The target is a DUF3870 domain-containing protein from Bacillota.

Target sequence: MKTLIVAGHARLPGGMAAKSLYETITITAEVDRKYGVIIEASCTLATEHARTYFSSLLKGYSLQDGLEEPLEEIRTRYLGKAGNALESALKDLYKQYQQVNS

Starting binder: NREERRREILEEFREDLRLFRSVKEFFRERNPGDSEVISRVTSTFDSAMKRVYQEFRERLEELQ

Here is the predicted structure of the unmutated complex.
């Protein structure tokens, strides 16, 4: 099985102007090359538990089916301040995936 | 050559089936007992298989 890593990024709300102290959130997803099924995922949440749980929300979805279901998983099962940033980072990741597959 | 094209279409479909089986087994081994992930991957493949099968049927019919 041949795979790719795709990444997406978004800003966390918070820091003043974010010139020197703002944070970004990054999502990475390892997907199979042909059908875009998410094998593993990770993100820059602070704890390993959160990163592992995040992966479990996305594993098994295909990027070729769009983001409706993955985004709903994040909305309903991650109730933290980074939720909007995770959604934005996933949308950015999808954009990158579409470019690689064009 | 129609016969060669037919064999190519059949083999591509078989490769898709092998890939789906391979990914599914990979998920079962890496996620033992995780019924939510296994169910999700199964649903994903049901959708993909419907598309792959329909395209396979259409390609064979166009060859007629």
């Amino acid at each position: 099985m041949k795979t790719l890593i795709v990444a997406g990024h978004a800003r966390l709300p918070g820091g003043m102007a974010a010139k020197s102290l703002y944070e970004t959130i990054t999502i990475t997803a390892e997907v199979d090359r042909k059908y875009g099924v998410i094998i593993e995922a990770s993100c820059t949440l602070a704890t390993e538990h959160a990163r592992t749980y995040f992966s479990s929300l996305l594993k098994g979805y295909s990027l070729q089916d769009g983001l409706e279901e993955p985004l709903e998983e994040i909305r309903t099962r991650y109730l933290g301040k980074a939720g909007n940033a995770l959604e934005s980072a996933l949308k950015d990741l999808y954009k990158q995936y579409q470019q690689v597959n064009s | 050559n129609r016969e060669e094209r037919r064999r190519e279409i059949l083999e591509e479909f078989r490769e898709d089936l092998r890939l789906f089986r391979s990914v599914k087994e990979f998920f079962r081994e890496r996620n033992p007992g995780d019924s939510e992930v296994i169910s999700r991957v199964t649903s994903t493949f049901d959708s993909a298989m419907k598309r792959v099968y329909q395209e396979f049927r259409e390609r064979l019919e166009e060859l007629q």

Every structure here is a computer prediction, and every outcome is calculated from the modelled interface rather than measured.

## Mutant 1

What does D16->G, in helix 1, do to the starting binder, our first reference?

Prediction: Predicted affinity decreases. D16 forms a salt bridge with target K34 and a hydrogen bond with target Y35; glycine offers only a backbone bond to Y35. The missing charge probably matters, as may glycine's low helix propensity.

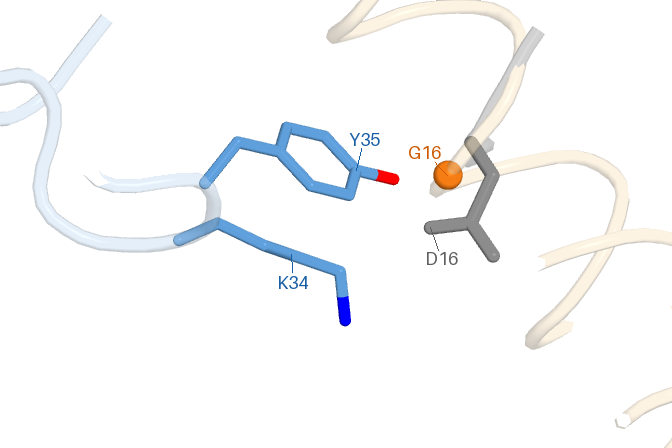
Binder D16->G beside target K34 and Y35, with the old side chain gray, the new one orange and target residues blue. Dashes in these pictures mark polar contacts in a single prediction; the text goes by what most predictions agree on, which may be fewer bonds.

## Mutant 2

How does N31->V, in the binder's loop, fare?

Prediction: Predicted affinity is far lower. N31 hydrogen-bonds to target K59, which a valine side chain cannot do. The mutant cannot be placed reliably on the target, however, so the cause is uncertain.

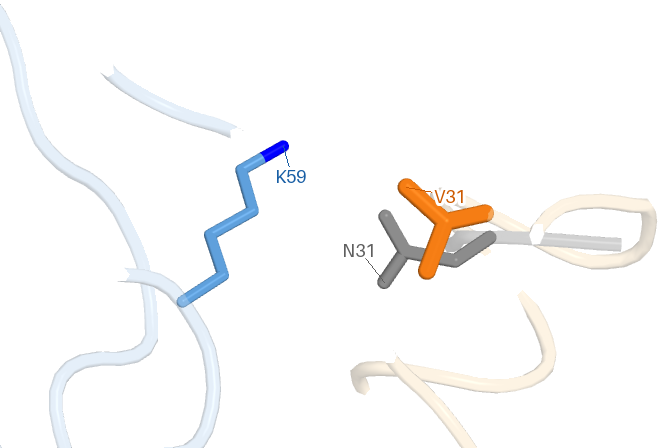
Binder N31->V with target K59.

## Mutant 3

What follows from F26->Y/F27->Q in helix 1?

Prediction: The pair is predicted to destabilize the complex. Binder position 26 trades target M1 for packing and a hydrogen bond with target E40. F27 lies against target V37, I39, K59 and G60, whereas glutamine only bonds to the I39 backbone. Lost nonpolar contact is a plausible cause, though neither substitution is tested alone.

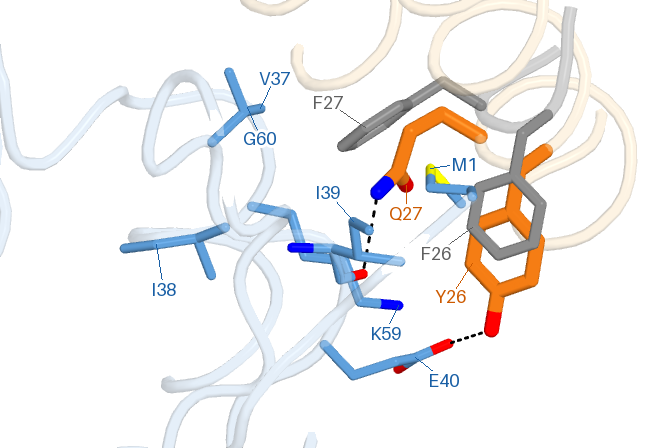
Binder F26->Y/F27->Q among target M1, V37, I39, E40, K59 and G60.

## Mutant 4

What about S22->E/V23->I/S47->R, spanning both helices?

Prediction: Predicted affinity increases, and this mutant becomes the reference. Neither serine has a steady partner. Now E22 rests on target M1 and hydrogen-bonds to its backbone, the larger I23 reaches target D32 as well as M1, and R47 forms salt bridges with target D65 and E69. Any of the three could contribute.

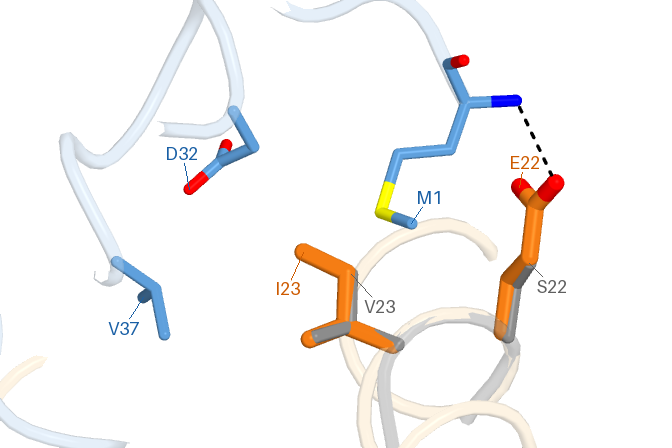
Binder S22->E/V23->I near target M1, D32 and V37.

## Mutant 5

How does the complex respond to E36->W in helix 2?

Prediction: There is a predicted loss. E36 sits near the like-charged target E73 but forms a salt bridge with target R77. Tryptophan merely grazes R77, and binder V37 loses contact with target K59. The charge pair seems worth more than the added bulk.

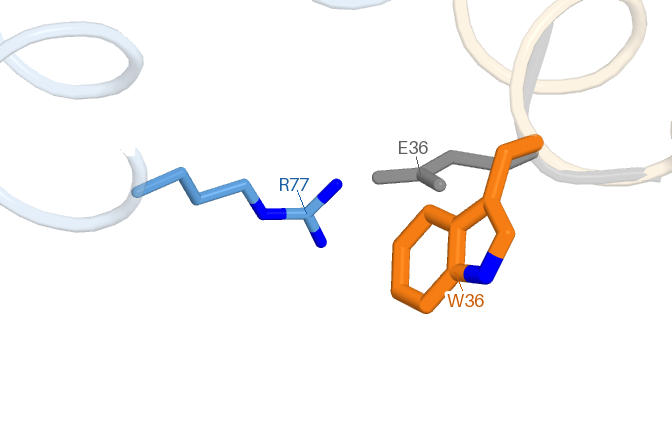
Binder E36->W with target R77.

## Mutant 6

Where does N31->H/R47->W, in the loop and helix 2, take the binder?

Prediction: Predicted affinity decreases sharply. The substitutions replace a hydrogen-bond partner of target K59 and a charge partner of target D65 and E69. No dependable bound arrangement emerges, so contacts cannot show which is responsible.

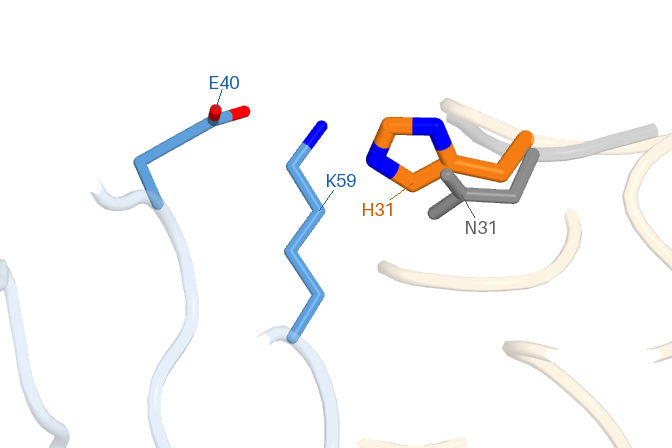
Binder N31->H near target E40 and K59.

## Mutant 7

What happens with F27->W/T44->S/R47->H across the two helices?

Prediction: Predicted affinity is lower. W27 gains target I38 but leaves K59. S44 keeps the bond to the target G60 backbone and swaps packing against S62 for another backbone bond. H47 hydrogen-bonds to target D65, replacing two salt bridges. Farther away, binder E22 loses target M1 and binder D16 its bond to target Y35, suggesting a cost spread across the interface.

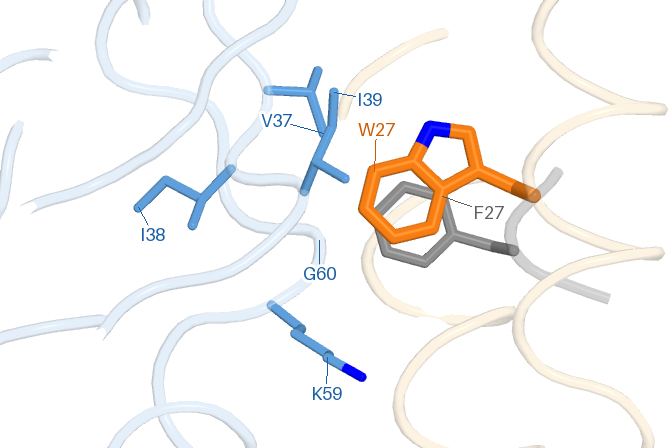
Binder F27->W among target V37, I38, I39, K59 and G60.

## Mutant 8

What should we expect from R30->F/E36->R/R40->Q, on either side of the loop?

Prediction: A large predicted loss follows. R40 hydrogen-bonds to the target backbone at S56 and K59 and pairs with E73. The shorter, neutral glutamine loses these links, though it stays against target G60 and Y61 and bonds to Y61. R36 bonds to target S56 but brings positive charge beside R77, while F30 finds no lasting partner. Disrupted charge pairing is a likely, but unisolated, cause.

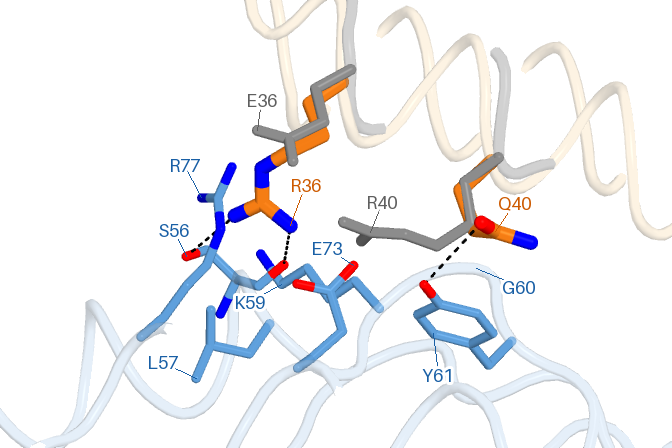
Binder E36->R/R40->Q near target S56, K59, G60, Y61, E73 and R77.

## Mutant 9

How does F27->Y/R51->Q, one substitution in each helix, compare with the reference?

Prediction: It is predicted to destabilize the complex greatly. Y27 retains phenylalanine's contacts and adds hydrogen bonds to the target backbone at I38 and I39, while Q51 gives up the salt bridge with target D65. That lost bridge may dominate, but burying a hydroxyl could also be costly.

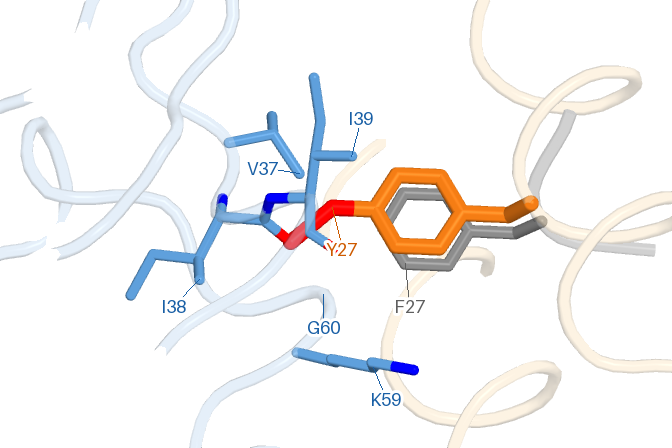
Binder F27->Y among target V37, I38, I39, K59 and G60.

## Mutant 10

What does D16->L do in helix 1?

Prediction: Predicted affinity decreases. Leucine lies against target K34 and Y35 and bonds to Y35 through its backbone, but cannot form the salt bridge. Since leucine suits helices, its shared outcome with glycine points to the missing carboxylate.

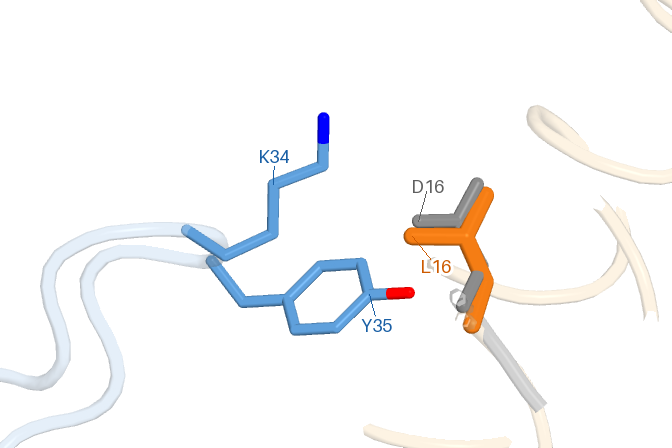
Binder D16->L beside target K34 and Y35.

## Mutant 11

What comes of F27->N/V37->I, in helices 1 and 2?

Prediction: Predicted affinity is lower. Small, polar N27 only brushes target V37, I38 and I39, and binder F45 loses target V37. Binder I37 meets target K59 just as valine does, so removing the ring is the likelier cause.

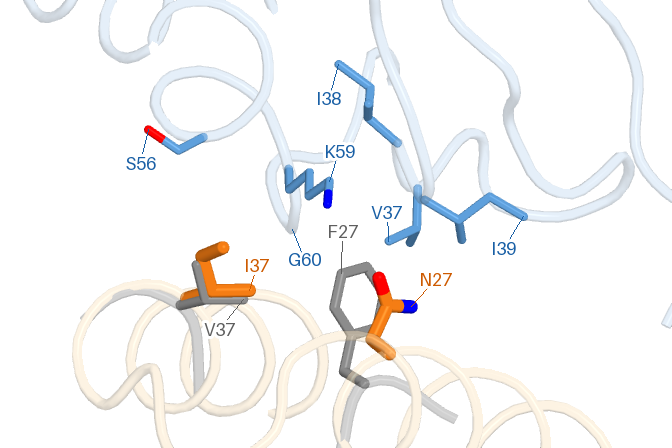
Binder F27->N/V37->I near target V37, I38, I39, S56, K59 and G60.

## Mutant 12

How does D16->G/N31->Y/V37->I, covering both helices and the loop, turn out?

Prediction: Predicted affinity is about unchanged, and the reference stays. G16 loses the salt bridge with target K34, and I37 still touches target K59. Y31 lies against K59 and hydrogen-bonds to both it and target E40. Because D16->G alone is unfavorable in the starting binder, the tyrosine may be compensating.

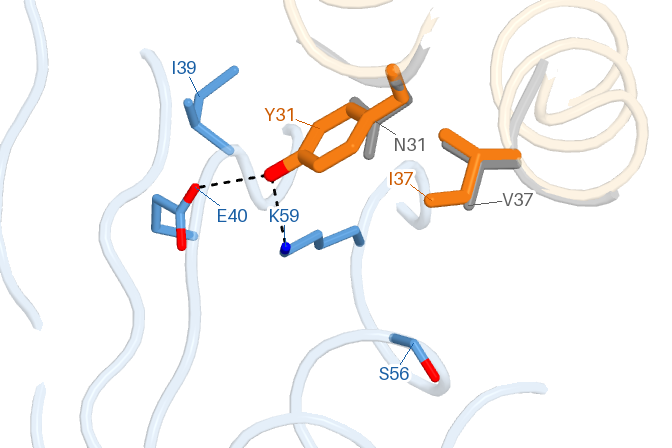
Binder N31->Y/V37->I near target I39, E40, S56 and K59.

## Mutant 13

What is the effect of R47->Q in helix 2?

Prediction: Predicted affinity holds roughly steady, and the reference keeps R47. Glutamine loses the salt bridges with target D65 and E69, scarcely reaching D65, while binder V41 regains target G60. These bridges seem dispensable, hinting that mutant 4 owes more to positions 22 and 23.

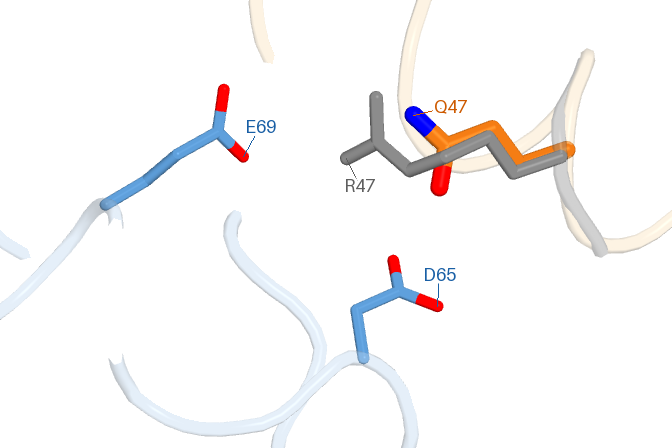
Binder R47->Q with target D65 and E69.

## Mutant 14

What happens when helix 1 receives F20->L?

Prediction: Predicted affinity is higher, making this the reference. Both side chains rest on target Y35. Elsewhere, binder I23 gains target V37 and binder V41 gains target G60, while binder L19, E22 and F45 lose packing against target K34, M1 and V37, respectively. The smaller leucine may let the helices settle differently, but these mixed changes give no clear explanation.

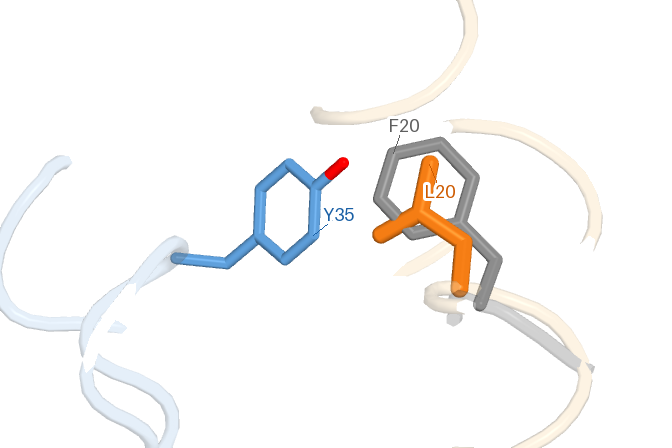
Binder F20->L beside target Y35.

## Mutant 15

What does F26->L/N31->Y, in helix 1 and the loop, bring?

Prediction: The pair is predicted to stabilize the complex and joins the reference. L26 preserves contact with target M1 and I39, and binder E22 again rests on M1. Y31 replaces asparagine's hydrogen bond to target K59 with packing, and bonds to target E40 and the I39 backbone. Tyrosine's reach plausibly helps, though its effect is not separated from leucine's.

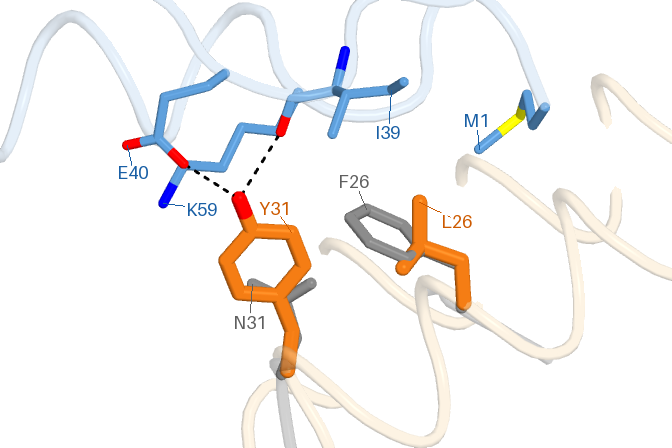
Binder F26->L/N31->Y near target M1, I39, E40 and K59.

## Mutant 16

How does D16->G/R30->K/V37->I, across both helices, fare?

Prediction: Predicted affinity is much the same, so the reference stands. G16 again gives up target K34, and I37 keeps target K59. Where R30 only skims the surface, K30 lies against target I39 and forms a salt bridge with E40. One new charge pair may offset the one removed.

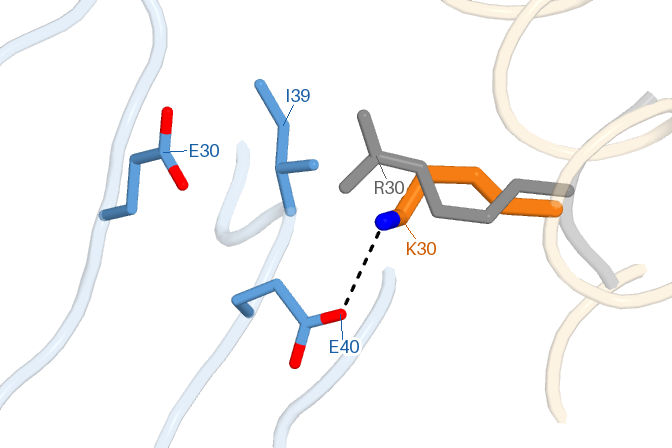
Binder R30->K near target E30, I39 and E40.

## What the target wants

The best design is mutant 15, carrying F20->L/S22->E/V23->I/F26->L/N31->Y/S47->R, with predicted affinity far higher than the starting binder's.

Final binder: NREERRREILEEFREDLRLLREIKELFRERYPGDSEVISRVTSTFDRAMKRVYQEFRERLEELQ

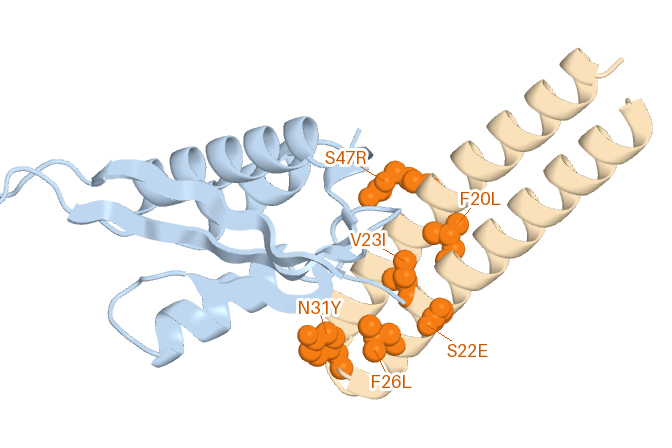
The final complex, with the target pale blue, the binder pale orange and side chains that differ from the start as orange spheres.

Along helix 1, the predictions favor nonpolar side chains: leucine at 20 against target Y35, aliphatic residues at 23 and 26 around target M1, and phenylalanine at 27 over target V37, I39, K59 and G60. Polar contacts flank this strip, with aspartate at 16 for target K34, glutamate at 22 for the target M1 backbone, and the loop's tyrosine at 31 for target I39 and E40.

Along helix 2, they favor complementary charges: binder E36, R40 and R51 facing target R77, E73 and D65, respectively. The evidence for both arginines comes from combined substitutions, and position 47 accepts glutamine about as well as arginine.

The predictions argue against valine at 31, tryptophan at 36, and removing the charge at 16 without compensation. Replacing F27 also looks risky: every mutant that does so has lower predicted affinity, even with extra hydrogen bonds, although each carries other substitutions too.